The target was an SH2 domain-containing protein from Neognathae.

Target sequence: MGHGGEWWYAGRISRQLAEERLLKCKHPGAFLIRDSESSPGEFSISVNYGQHVQHFKVLREKNGKYFLWEEKFNSLNELVDFYRTTTIAKKQQIFLRDEDQTQEVPSGDGNVQGWGVE

Starting binder: SEEEAEEELETGLSLEERARLVEEAAAKIAVEGDKAGVRKLIKKLTYKDKAKLFLAAERIIEEMAAKDPKKAKEYLAGKDEVYMKIQDALAD

Predicted complex (target, then binder):
Amino acid sequence: MGHGGEWWYAGRISRQLAEERLLKCKHPGAFLIRDSESSPGEFSISVNYGQHVQHFKVLREKNGKYFLWEEKFNSLNELVDFYRTTTIAKKQQIFLRDEDQTQEVPSGDGNVQGWGVE
Amino acid sequence: SEEEAEEELETGLSLEERARLVEEAAAKIAVEGDKAGVRKLIKKLTYKDKAKLFLAAERIIEEMAAKDPKKAKEYLAGKDEVYMKIQDALAD
Repeated sequence: MGHGGEWWYAGRISRQLAEERLLKCKHPGAFLIRDSESSPGEFSISVNYGQHVQHFKVLREKNGKYFLWEEKFNSLNELVDFYRTTTIAKKQQIFLRDEDQTQEVPSGDGNVQGWGVE
Repeated sequence: SEEEAEEELETGLSLEERARLVEEAAAKIAVEGDKAGVRKLIKKLTYKDKAKLFLAAERIIEEMAAKDPKKAKEYLAGKDEVYMKIQDALAD
């Protein structure tokens, strides 16, 4: 993992909590990466698919590269960034997007950011 | 090999036993669509064995298509759904 606070890295939260949290997001593609509870050092990705949350296992090659499908990456950052512009789903268009992007409220967008802030 | 010995210690199962579980789990998902029942089998597998599930499922689907040419297009088109089910079953 690189540096800084990656908002998408949720640490050790349960599969069920990930589903609850992501289903509050209105937009498909909202996601997080979580630590596997049963397999220390392994990761899962949970992704909002609209009507449900799809979970993926982050797999590793012997050389340590990460992957979900055919494409291999040197880091989780690179894996995430790749699936921001390449659909993570096979039969529909699901692009990873940060969870906070789905908190934008159309009717109240000015309310959230425009009052008493700072 | 050294890796095989380590994997056997980790799992309590030989390479051959784990290969059978990979085949069984892949078949349960690809043929029966059973994600929940297969998670128990998956827990007995190494990280590398889990990756083999996709290859096993692909082979099973292709065999189904070869045995039933009338439905081959349907089976092959269903690969992506099977792969998504494998991903869901692998993620805890």

All structures and binding outcomes here were computed, and none was measured.

## Step 1: A91R

Binder Ala91, in the C-terminal loop, lay against target His55 and Phe56, its backbone hydrogen-bonded to target Arg15. With A91R, the binder was predicted to grip the target far worse. No reliable bound arrangement emerged. A long, positive side chain probably fitted poorly so near target Arg15.

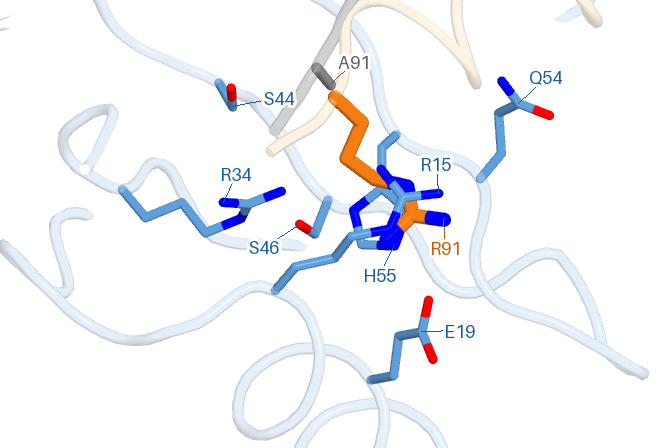
A91R overlaid on the earlier pose, with the old side chain gray, the new one orange, and target residues including Arg15 and His55 blue. In every panel, a dashed line is a polar contact in that particular model; only those that persist from model to model count as bonds in the text.

## Step 2: F54L and Y83L

Binder Phe54 (helix 4) and Tyr83 (helix 5) both touched target Trp69. The computed verdict on F54L with Y83L was improved binding, and this became the parent sequence. Both leucines still met Trp69, perhaps fitting its indole better than bulkier rings did, though this step could not separate their contributions.

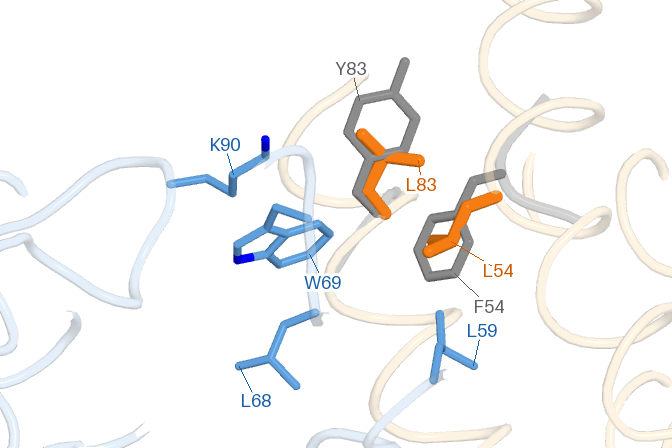
F54L and Y83L with target Leu59, Leu68, Trp69 and Lys90.

## Step 3: A91Q

A91Q replaced the binder alanine lying against target His55, Phe56 and Lys57. The result was modelled as a far poorer binder than the parent sequence. Glutamine touched His55 and Phe56 and hydrogen-bonded to the His55 backbone, but the backbone bond to target Arg15 was gone. The longer side chain may have displaced the binder's loop.

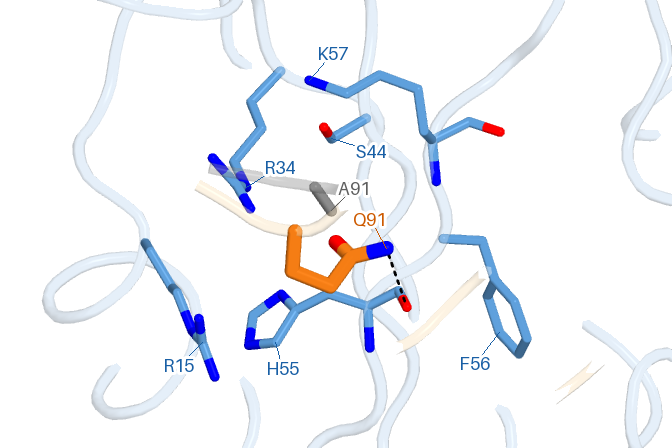
A91Q with target Arg15, His55, Phe56 and Lys57.

## Step 4: L54P

Binder Leu54, resting against target Trp69, became proline. The L54P variant was predicted to bind worse. Proline still reached Trp69, so the cost may have come from strain in helix 4, where it cannot donate a backbone hydrogen bond.

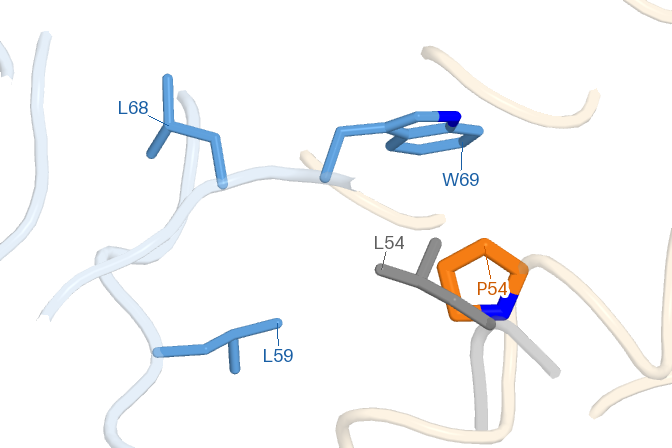
L54P with target Leu59, Leu68 and Trp69.

## Step 5: L54V

The same binder leucine beside target Trp69 was shortened to valine. After L54V, the predicted affinity was lower. Valine touched target Leu59 instead, and binder Met84 lost contact with target Tyr49 and Lys90. Valine was probably too short to reach the tryptophan.

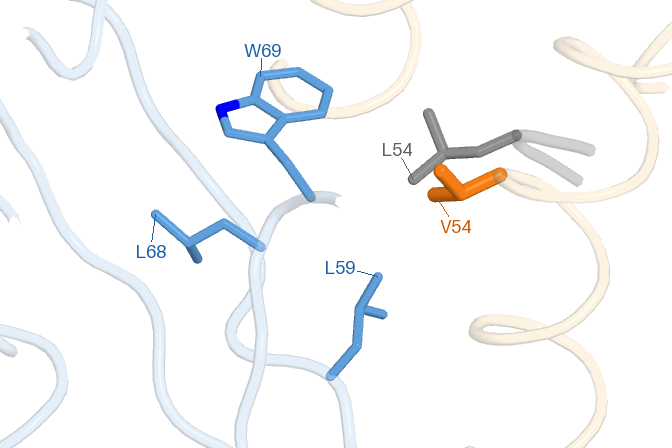
L54V with target Leu59, Leu68 and Trp69.

## Step 6: E81Y and L90T

In binder helix 5, Glu81 had no lasting target contact, while Leu90 lay along target Lys57. With E81Y and L90T, the modelled grip was far weaker. The binder could not be placed with confidence. Losing leucine's nonpolar contact was a plausible cause, but neither substitution was tested alone.

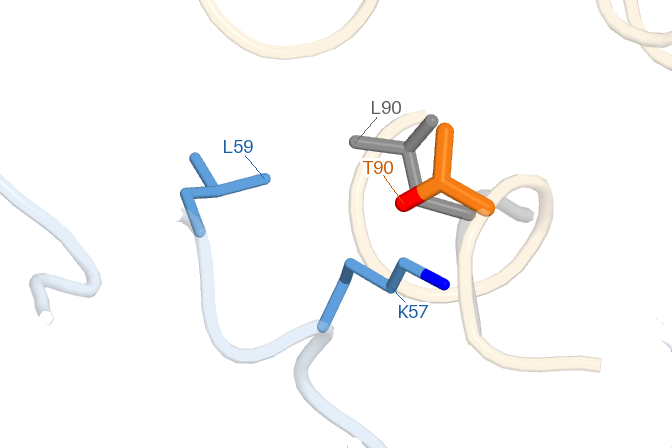
L90T with target Lys57 and Leu59.

## Step 7: K48R

Binder Lys48, in helix 4, made no consistent contact with the target. The predicted verdict on K48R was improved binding, and the substitution entered the parent sequence. Arginine kept the positive charge and likewise found no steady partner at this step, so the contacts did not explain the gain.

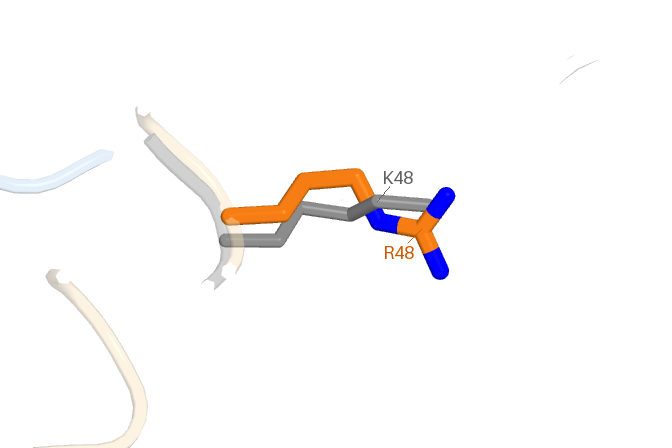
K48R, with no target residue near enough to draw.

## Step 8: A91S

A91S added a hydroxyl to binder Ala91, next to target Arg15, His55 and Phe56. This gave a poorer predicted binder than the parent sequence. Serine kept alanine's contacts and added a hydrogen bond to Arg15, while binder Glu3 lost its salt bridge to target Lys62. The new bond may not have repaid the cost of burying a polar group in a tight space.

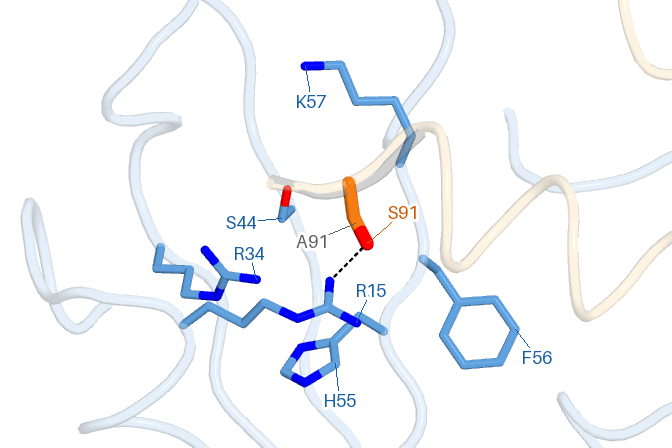
A91S with target Arg15, His55 and Phe56.

## Step 9: L90F

Binder Leu90, against target Lys57, became phenylalanine. The L90F variant was computed to bind far worse. The ring touched target Lys57 and Leu59, but binder Lys50 lost its bonds to target Ser39 and Glu42, and binder Leu54 left target Trp69. Accommodating the ring apparently disturbed the seating of helix 4.

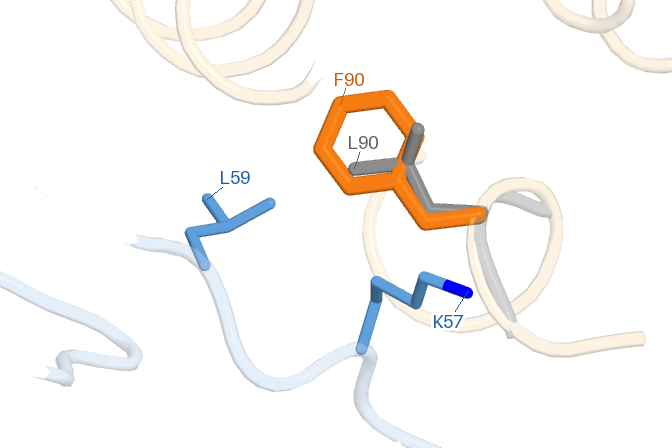
L90F with target Lys57 and Leu59.

## Step 10: D80Y and D92V

Binder Asp80, in helix 5, touched target Lys90 and Lys91; the binder's last residue, Asp92, hydrogen-bonded to target Arg34, Ser36 and Ser38. After D80Y and D92V, the expected affinity was far lower. Tyrosine kept only the Lys90 contact, and valine merely grazed target Arg15, Arg34 and Ser44. The lost hydrogen bonds probably mattered, although D80Y could have contributed.

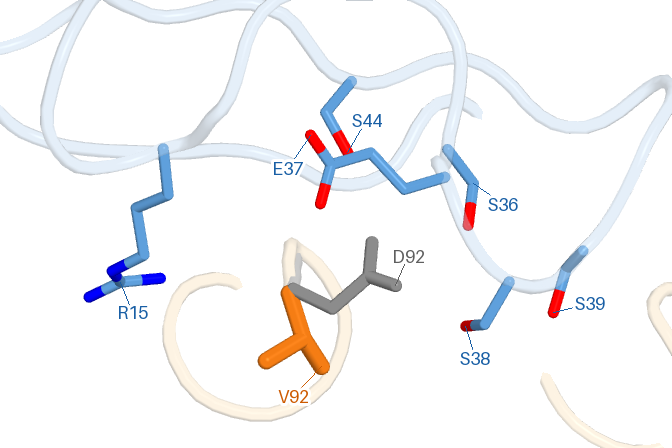
D92V with target Arg15, Ser36, Ser38 and Ser44.

## Step 11: L55K

Binder Leu55, in helix 4, had no persistent target contact. With L55K, the binder was predicted to grip better, and this became the parent sequence. Lysine only brushed target Glu70. Charge attraction may have helped, though so slight a contact left the reason uncertain.

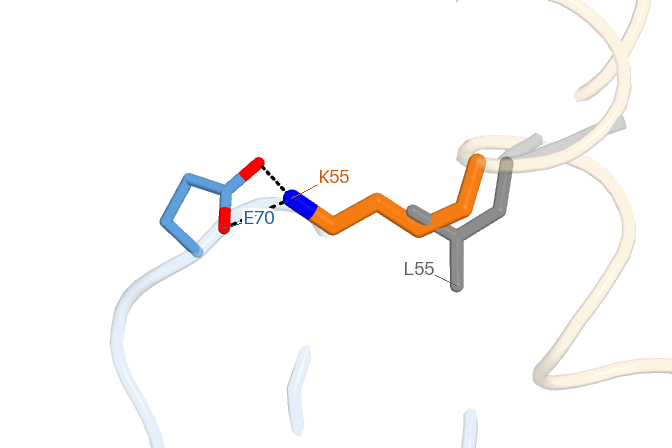
L55K with target Glu70.

## Step 12: A77E

The backbone of binder Ala77, in helix 5, hydrogen-bonded to target Lys91. The computed verdict on A77E was essentially unchanged binding, and the parent sequence was retained. Glutamate held no regular target contact, suggesting that the bond contributed little.

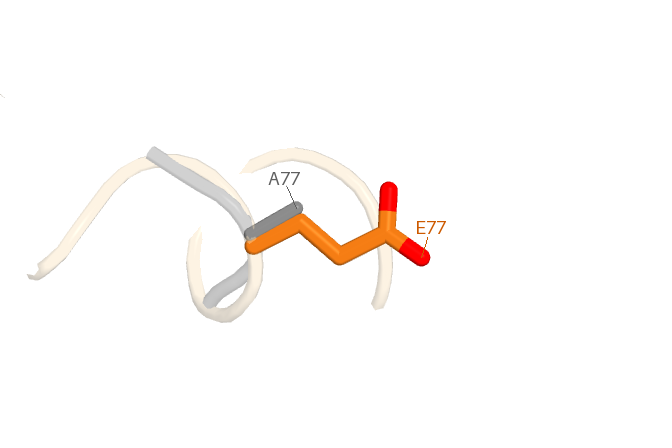
A77E, with no target residue near enough to draw.

## Step 13: L90E

L90E put a negative charge where binder Leu90 met target Lys57. The model rated it a far poorer binder than the parent sequence. Glutamate still touched Lys57 but formed no salt bridge. The position probably faced the lysine's hydrocarbon stem, which would suit leucine better than a carboxylate.

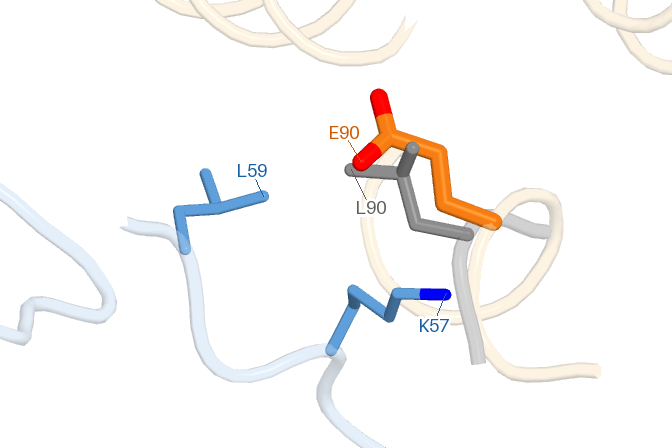
L90E with target Lys57 and Leu59.

## Step 14: L83Y

Binder Leu83, against target Trp69, reverted to tyrosine. The L83Y variant was predicted to bind worse. Tyrosine kept that contact and hydrogen-bonded to the backbone of target Leu68, but binder Leu54 lost target Leu59, and binder Met84 lost target Lys90. This single substitution supported leucine at position 83, perhaps because the larger ring unsettled neighbouring contacts.

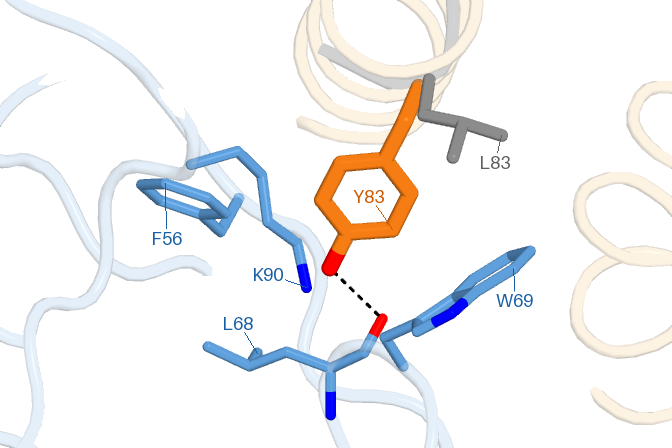
L83Y with target Phe56, Leu68, Trp69 and Lys90.

## Step 15: L90M and D92E

Binder Leu90 touched target Lys57, and binder Asp92 hydrogen-bonded to the target loop at Ser36, Glu37 and Ser38. After L90M and D92E, the modelled affinity was far lower. Methionine only skimmed target Gln54, glutamate found no stable partner, and binder Lys50 lost its bonds to target Ser39 and Glu42. Both substitutions preserved chemical class, so length or shape probably mattered at one or both sites.

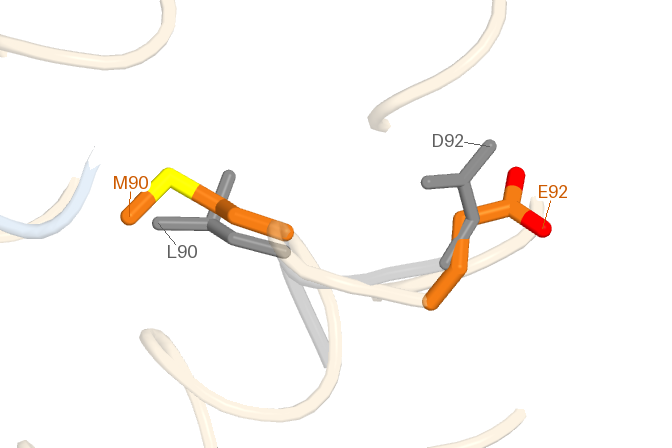
L90M and D92E, with the old binder overlaid on the new pose and no target residue near enough to draw.

## Step 16: D88Y and D92S

Binder Asp88, in helix 5, made a salt bridge with target Arg15 and backbone hydrogen bonds to target Arg15 and His55; binder Asp92 held the target's serine-rich loop. With D88Y and D92S, the predicted grip was far weaker. The binder shifted, tyrosine met target Lys90 instead, and serine made no lasting contact. Removing both carboxylates probably released this end of the binder, though their separate roles were unresolved.

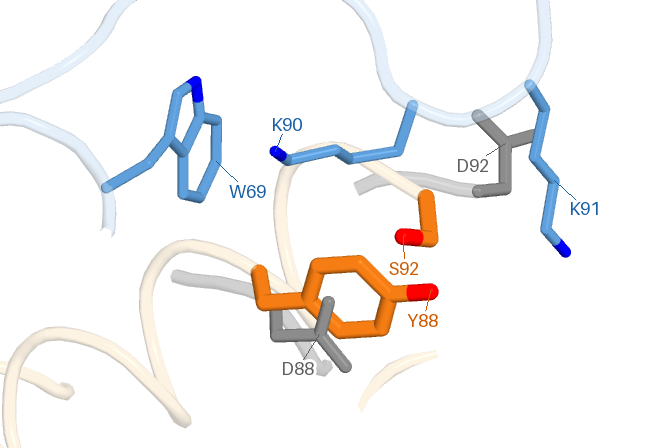
D88Y and D92S with target Trp69, Lys90 and Lys91, the old binder overlaid on the new pose.

## Step 17: M84A

Binder Met84, in helix 5, nestled among target Tyr49, Gln54, Phe56, Trp69 and Lys90. The predicted verdict on M84A was roughly unchanged binding, and methionine stayed in the parent sequence. Alanine kept only the backbone hydrogen bond to target Gln54. The contacts did not explain why losing so much packing cost so little.

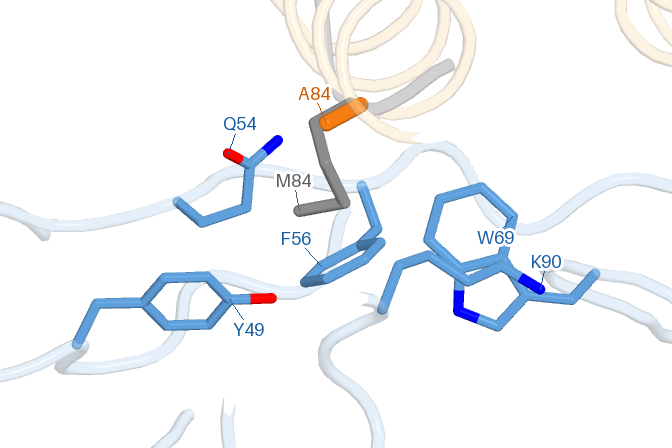
M84A with target Tyr49, Gln54, Phe56, Trp69 and Lys90.

## The resulting design

The best design carried K48R, F54L, L55K and Y83L. It was predicted to bind far better than the starting binder, and its interface was modelled with confidence.

Final binder: SEEEAEEELETGLSLEERARLVEEAAAKIAVEGDKAGVRKLIKKLTYRDKAKLLKAAERIIEEMAAKDPKKAKEYLAGKDEVLMKIQDALAD

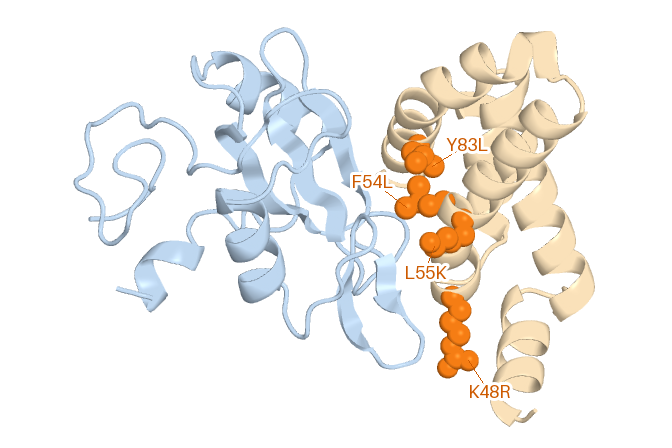
The final complex, with the target pale blue, the binder pale orange, and side chains that differ from the start as orange spheres.

## What the predictions favored

The predictions were most sensitive to the binder's C-terminal end. They favored alanine at position 91, against target His55 and Phe56: serine was worse, and glutamine and arginine far worse. At position 90 they favored leucine along target Lys57 over an aromatic or acidic side chain. They also favored keeping binder Asp88 by target Arg15 and binder Asp92 by target Ser36 and Ser38, although these aspartates were changed only in double substitutions.

Around target Trp69, the predictions favored leucines at binder positions 54 and 83, over proline or valine at 54 and tyrosine at 83. At the periphery they favored binder Arg48, which touched target Lys62 in the final model, and binder Lys55, near target Glu70. Binder positions 77 and 84 each tolerated the one substitution tried. Binder Lys50 and Gln87 made polar contacts but were never varied.

Overall, the predictions favored side chains that fitted without disturbing their neighbours, and disfavored gaining a hydrogen bond or extra packing at the expense of existing contacts.